# Editing a nanobody against an Actinomycetes esterase

Target, an esterase from Actinomycetes: MVLIHGNAGASVEGIWFPYLRRELEALGAEVVAETFPDPIKGRMRYWLPYLTDVIRPDERTVVVGHSSGALAAFRYAERAPLLGTFAVAGHHTDCGFELERRSGFFDEPWDWAAIRANQRFIEQFHSKDDPWVPFEVAEELHALTGSTFTALDGMGHFGSYDQRMDTFPELLAALRRRLAAPGPAAPTPPGEAP

Starting nanobody (VHH), numbered sequentially like the target: DVQLVESGGGSVQAGGSLRLSCAASGRTSDIALMAWFRQAPGKEREFVVAILLPRGYTSYADSVKGRFTISVDNAKDTVYLQMNSLKPEDTAVYYCAAALGMDVDNGQFDYWGLGTQVTVSS

Folding the sequences together gives this model.
Amino acid sequence: MVLIHGNAGASVEGIWFPYLRRELEALGAEVVAETFPDPIKGRMRYWLPYLTDVIRPDERTVVVGHSSGALAAFRYAERAPLLGTFAVAGHHTDCGFELERRSGFFDEPWDWAAIRANQRFIEQFHSKDDPWVPFEVAEELHALTGSTFTALDGMGHFGSYDQRMDTFPELLAALRRRLAAPGPAAPTPPGEAP
Amino acid sequence: DVQLVESGGGSVQAGGSLRLSCAASGRTSDIALMAWFRQAPGKEREFVVAILLPRGYTSYADSVKGRFTISVDNAKDTVYLQMNSLKPEDTAVYYCAAALGMDVDNGQFDYWGLGTQVTVSS
């Protein structure tokens, strides 16, 4: 398991990350929970090499990315295999914020085919009331990734300056199901309907 | 590369009003969120109010809802805190804070001012 925090000086000691680490370690999972370099700006030129050169996730690794952490997970999955990604308040656009626009994560088109092909599953958690990442962005991301999408309400950005969120039982339950089950087939490509 | 300067603090009797200002300078275009925190002697710093600059979304601590109003100037580099119906428990040093990105945690803002004293006498 690799836990990836968001930008703006976030760390793996904040929000529900300590809770998630404790619970996953109690289940016997090996958890990598490190504060990334450049944590205030969260720029791709520091975060992606930290994943590729230092952490080095592989096809047995589940990644949990919060916000900018999901950006890093998806850019990694373009290039290398994962078991799966949990994108919590994830996005694929800058959402109108200057820091995001300048981060480098949006400088190249996304290779959604590679992102889907390089992992067994993509799970997405988003709250309808997120003031930073509009729900329509989450719906578009769902369509692009073929994710298993859990839509919530009243959770905001899943922990922020005005809302303490020290636990996340819904995410833990979804992680437990993925850790107990055989890996699913790759996510369905966009535009494919049964 | 962002500096924050508060002004407008002072002393007022209970029931009175004050208006605080926070001027941001430097790379202000990168600021996503501006907030006010306060700290009374011997207490932890607490959230008061914030405004999300691109969208105008505001959030208020329960203790100040209906009494305090945050606003921003047209250039979005100065925020104001209108404090009405002040109570002795509002006595504190008020700090302006700014965050560049969306994943800011409570009390982990990127930039802070030096604070301005507000004293409310009974």

The structures and binding changes described here are computed predictions, not measurements.

## Step 1: M102L

Binder M102, in CDR3, packs against target H91, F97, E100, W132, V133 and H157, and its backbone hydrogen-bonds to N7. M102L is a far poorer predicted binder than the parent sequence (the best design so far). No reliable pose emerges, suggesting that branched leucine cannot follow methionine's flexible path into this pocket.

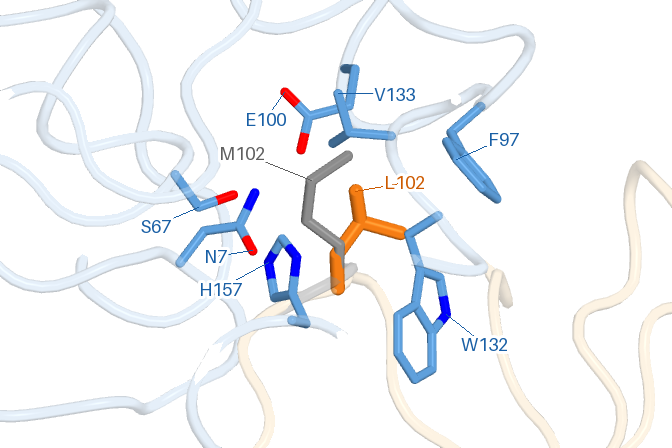
M102L (old side chain gray, new orange) with target residues (blue) including F97, W132 and H157. The close-ups each come from a single predicted structure, whose polar contacts are dashed; the description keeps to bonds found in a majority of the models.

## Step 2: N106D

N106D replaces a CDR3 asparagine that rests against target Y161. The variant scores far below the parent sequence. Its placement is uncertain, but the added negative charge may be unwelcome near target D162.

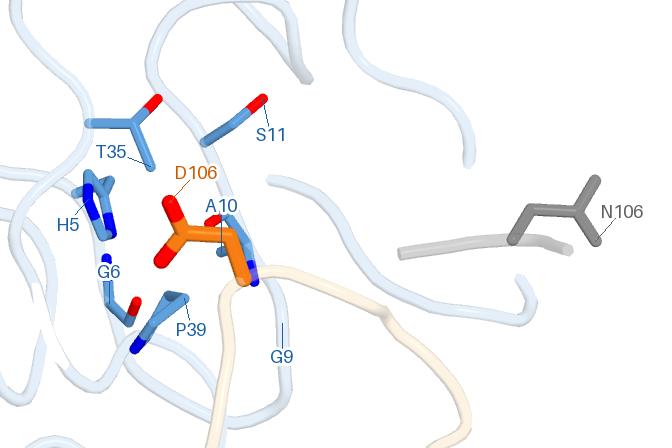
N106D laid onto the parent pose, with target G9, A10 and S11.

## Step 3: N106I

N106I puts isoleucine at the same contact with target Y161. Predicted affinity is essentially unchanged, and the edit is not kept. Isoleucine still packs on Y161 and adds a backbone hydrogen bond with target S160, so asparagine's amide appears dispensable.

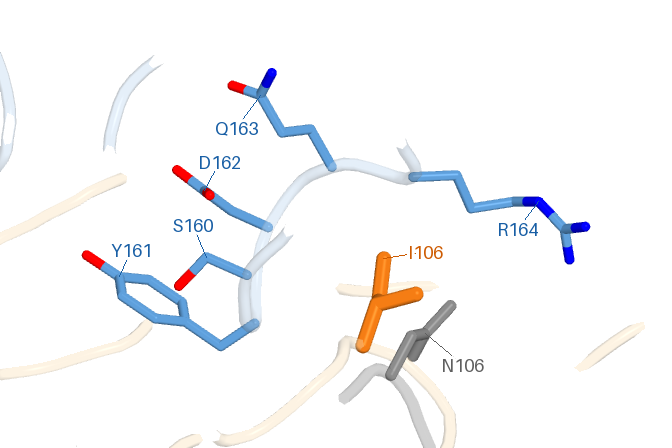
N106I with target S160, Y161 and D162.

## Step 4: F109S

Binder F109, in CDR3, also leans on target Y161. F109S is expected to reduce affinity sharply. The complex is no longer clearly defined, perhaps because small, polar serine cannot replace the ring's packing.

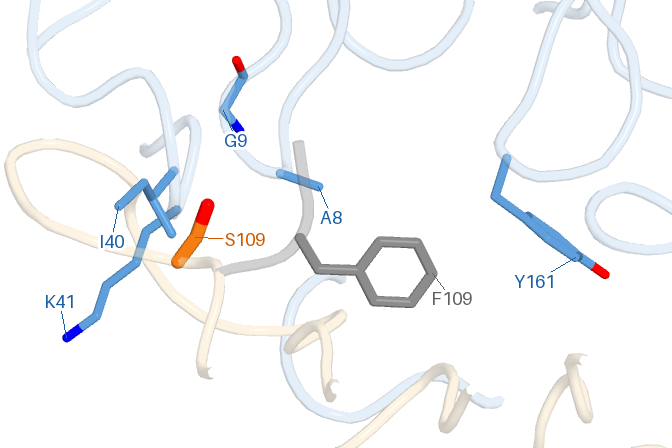
F109S laid onto the parent pose, with target A8, I40 and Y161.

## Step 5: S59E

In CDR2, binder S59 hydrogen-bonds to target Y161 and D162 and packs against the latter. With S59E, the design scores well below the parent sequence and has no dependable pose. Glutamate probably crowds the site and repels D162.

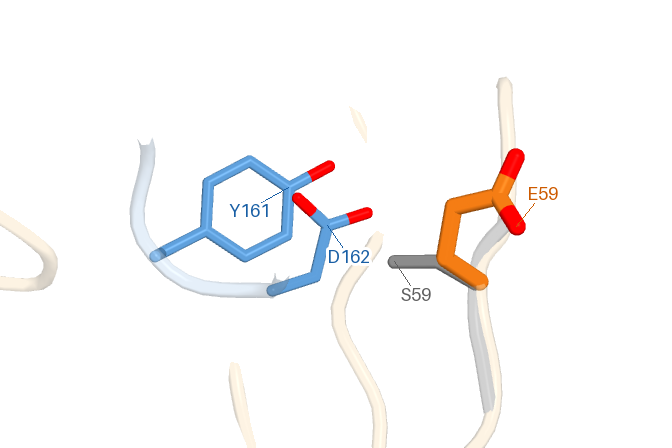
S59E laid onto the parent pose, with target Y161 and D162.

## Step 6: S59F

S59F exchanges that serine, with its bonds to target Y161 and D162, for an aromatic ring. The result is a much poorer predicted binder, with no settled position on the target. Both replacements are larger and lack the hydroxyl, suggesting a need for a small hydrogen-bonding group.

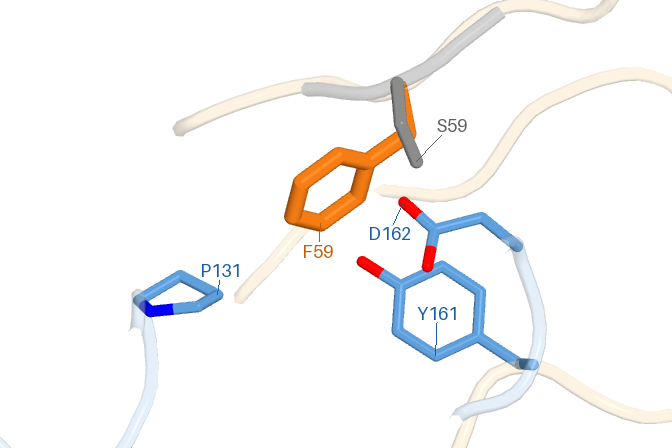
S59F laid onto the parent pose, with target P131, Y161 and D162.

## Step 7: L33W

Binder L33, in CDR1, touches target W132 and Y161. A large reduction in affinity is expected from L33W. The modelled arrangement is unreliable; tryptophan may be too bulky to fit beside these rings.

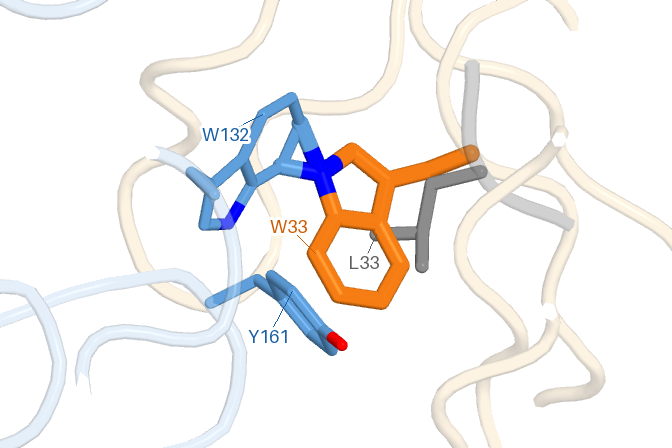
L33W with target W132 and Y161.

## Step 8: G101H

G101H adds a side chain where the CDR3 glycine only grazes target N7, A8, L99 and W132. It scores far below the parent sequence and yields no trustworthy complex. Glycine may provide clearance, or a backbone shape that positions binder M102 and D103.

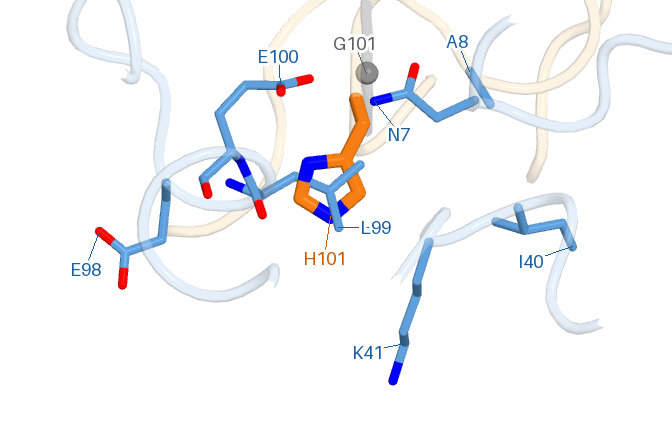
G101H laid onto the parent pose, with target N7, A8 and L99.

## Step 9: V104L

Binder V104, in CDR3, packs on target Y161, and their backbones share a hydrogen bond. V104L is a much poorer predicted binder. Its pose is unresolved, hinting that even a slightly longer side chain disturbs this close fit.

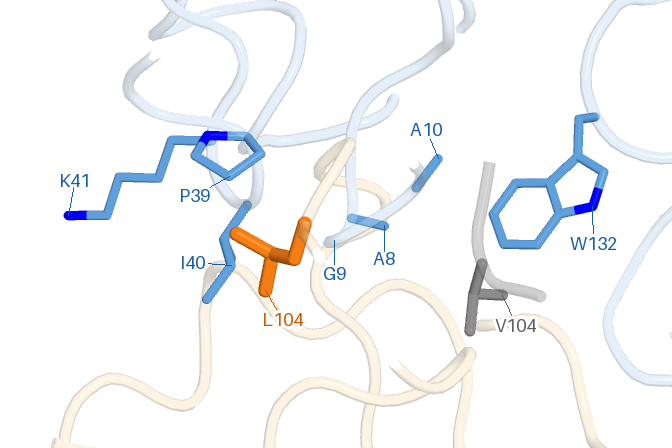
V104L laid onto the parent pose, with target A8, I40 and W132.

## Step 10: M102R

M102R replaces the methionine lodged among target H91, F97, W132 and V133. The edit is expected to reduce affinity greatly, and no convincing pose results. Arginine is flexible but large and charged; together with leucine, it suggests that the pocket selects for both slender shape and nonpolar character.

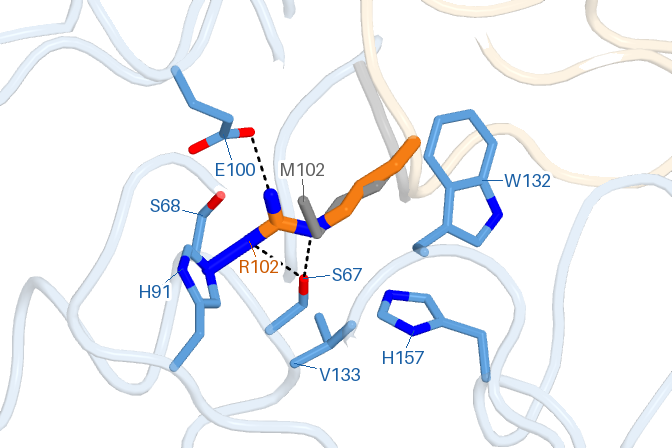
M102R with target H91, E100, W132 and H157.

## Step 11: P54K

Binder P54, in CDR2, lies against target F97. P54K scores above the parent sequence and takes its place. Lysine keeps the F97 contact, while the backbone of binder V104 gains a hydrogen bond to target S160. The local contacts do not explain the gain, though removing proline may relax the loop.

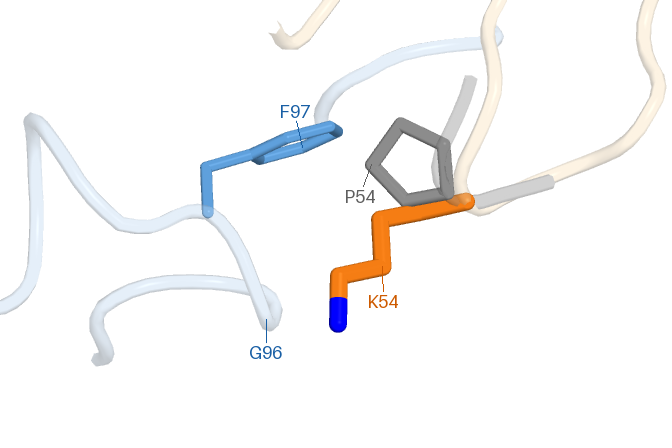
P54K with target G96 and F97.

## Step 12: N106Y

N106Y changes the asparagine beside target Y161 in the P54K design. This is a better predicted binder and becomes the parent sequence. Tyrosine packs on target D162, Q163 and R164 and forms a backbone hydrogen bond with S160. Binder M102 gains backbone hydrogen bonds to target E100 and W132, and binder D103 bonds to the target S68 backbone, while binder S59 loses its packing on D162. Isoleucine made the S160 bond without benefit, so the ring's wider reach is the likelier cause.

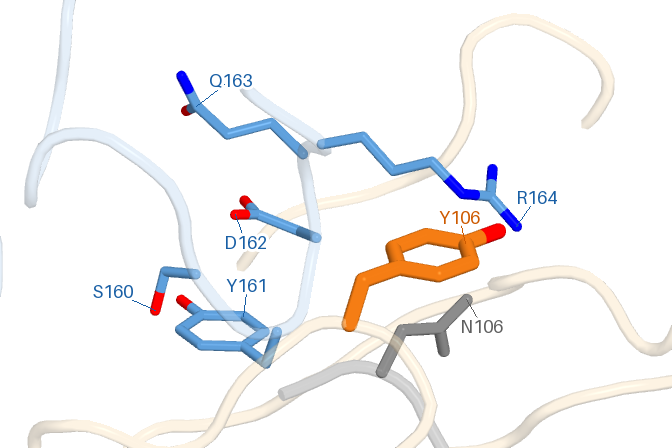
N106Y with target S160, D162, Q163 and R164.

## Step 13: L52I

Binder L52, in CDR2, packs against target F97, P131 and W132. L52I is expected to enhance affinity and is carried forward with P54K and N106Y. Isoleucine retains those contacts and also reaches target Y161, to which binder S59 regains a hydrogen bond. Branching nearer the backbone may fill this hydrophobic patch better.

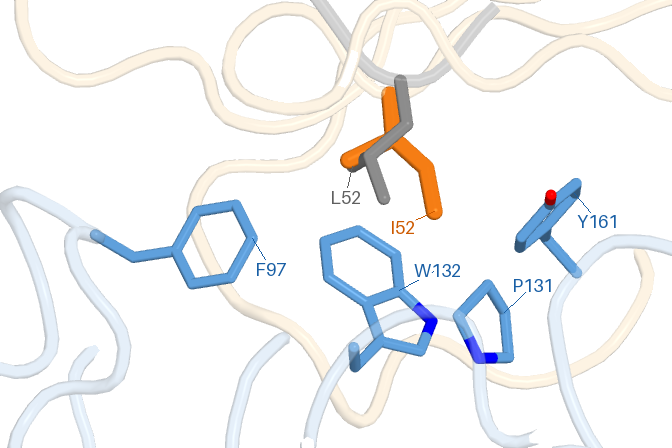
L52I with target F97, P131, W132 and Y161.

## Step 14: Y106D

In the current parent sequence, binder Y106 packs on target Y161, D162 and R164 and pairs with the S160 backbone. Y106D scores far below it and cannot be placed with confidence. Lost ring packing may contribute, but aspartate also fares badly in place of asparagine, pointing to its charge.

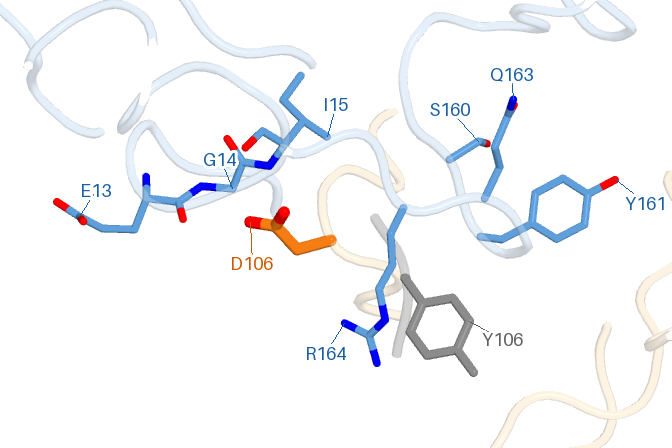
Y106D laid onto the parent pose, with target S160, Y161 and R164.

## Step 15: A32Y

Binder A32, in CDR1, sits against target F97 and W132. A32Y is a far poorer predicted binder. Tyrosine keeps those contacts, packs on target L99 and hydrogen-bonds to the backbones of E98, L99 and E100. However, binder S59 loses its bond to target Y161, and binder L100 and M102 lose packing on target L99 and H91, respectively. The ring seems to make its contacts by displacing its neighbors.

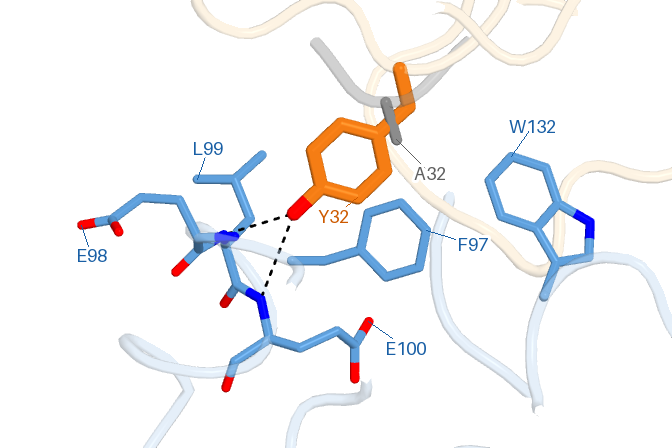
A32Y with target F97, E98, L99, E100 and W132.

## The resulting design

The best design combines L52I, P54K and N106Y. It scores far above the starting nanobody, with a confidently predicted interface.

Its sequence: DVQLVESGGGSVQAGGSLRLSCAASGRTSDIALMAWFRQAPGKEREFVVAIILKRGYTSYADSVKGRFTISVDNAKDTVYLQMNSLKPEDTAVYYCAAALGMDVDYGQFDYWGLGTQVTVSS

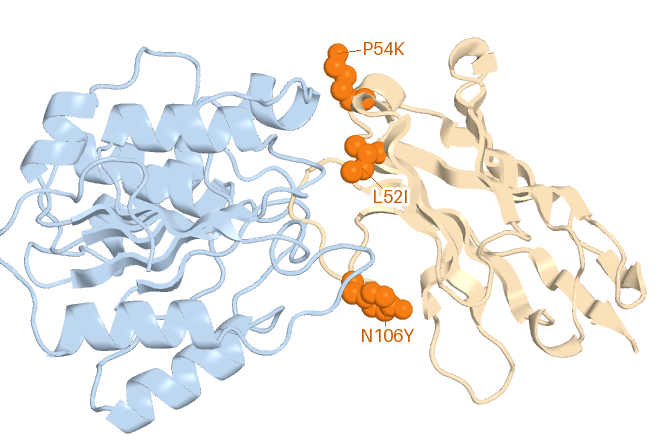
The final complex, with the target pale blue, the binder pale orange and the L52I, P54K and N106Y side chains as orange spheres.

## What the predictions favor

The modelled interface rests on target F97, W132 and Y161 and the pocket beside H91 and H157. In the binder, the predictions favor methionine at 102 for that pocket, glycine at 101, and closely fitting hydrophobic residues against the target's rings: A32, L33, I52, V104 and F109. They also favor serine at 59 for hydrogen bonding to target Y161 and D162, tyrosine at 106 for covering Y161, D162 and R164, and lysine over proline at 54.

Binder D103 hydrogen-bonds to target S67, S68 and H157, and binder R55 to the backbones of target C95, P131 and W132. Both look important, although neither is edited here.

The changes to avoid are extra bulk at binder positions 32, 33, 59, 101 and 104, acidic residues at 59 and 106, a branched or charged residue at 102, and a small polar one at 109. New contacts appear to help only when the surrounding fit survives.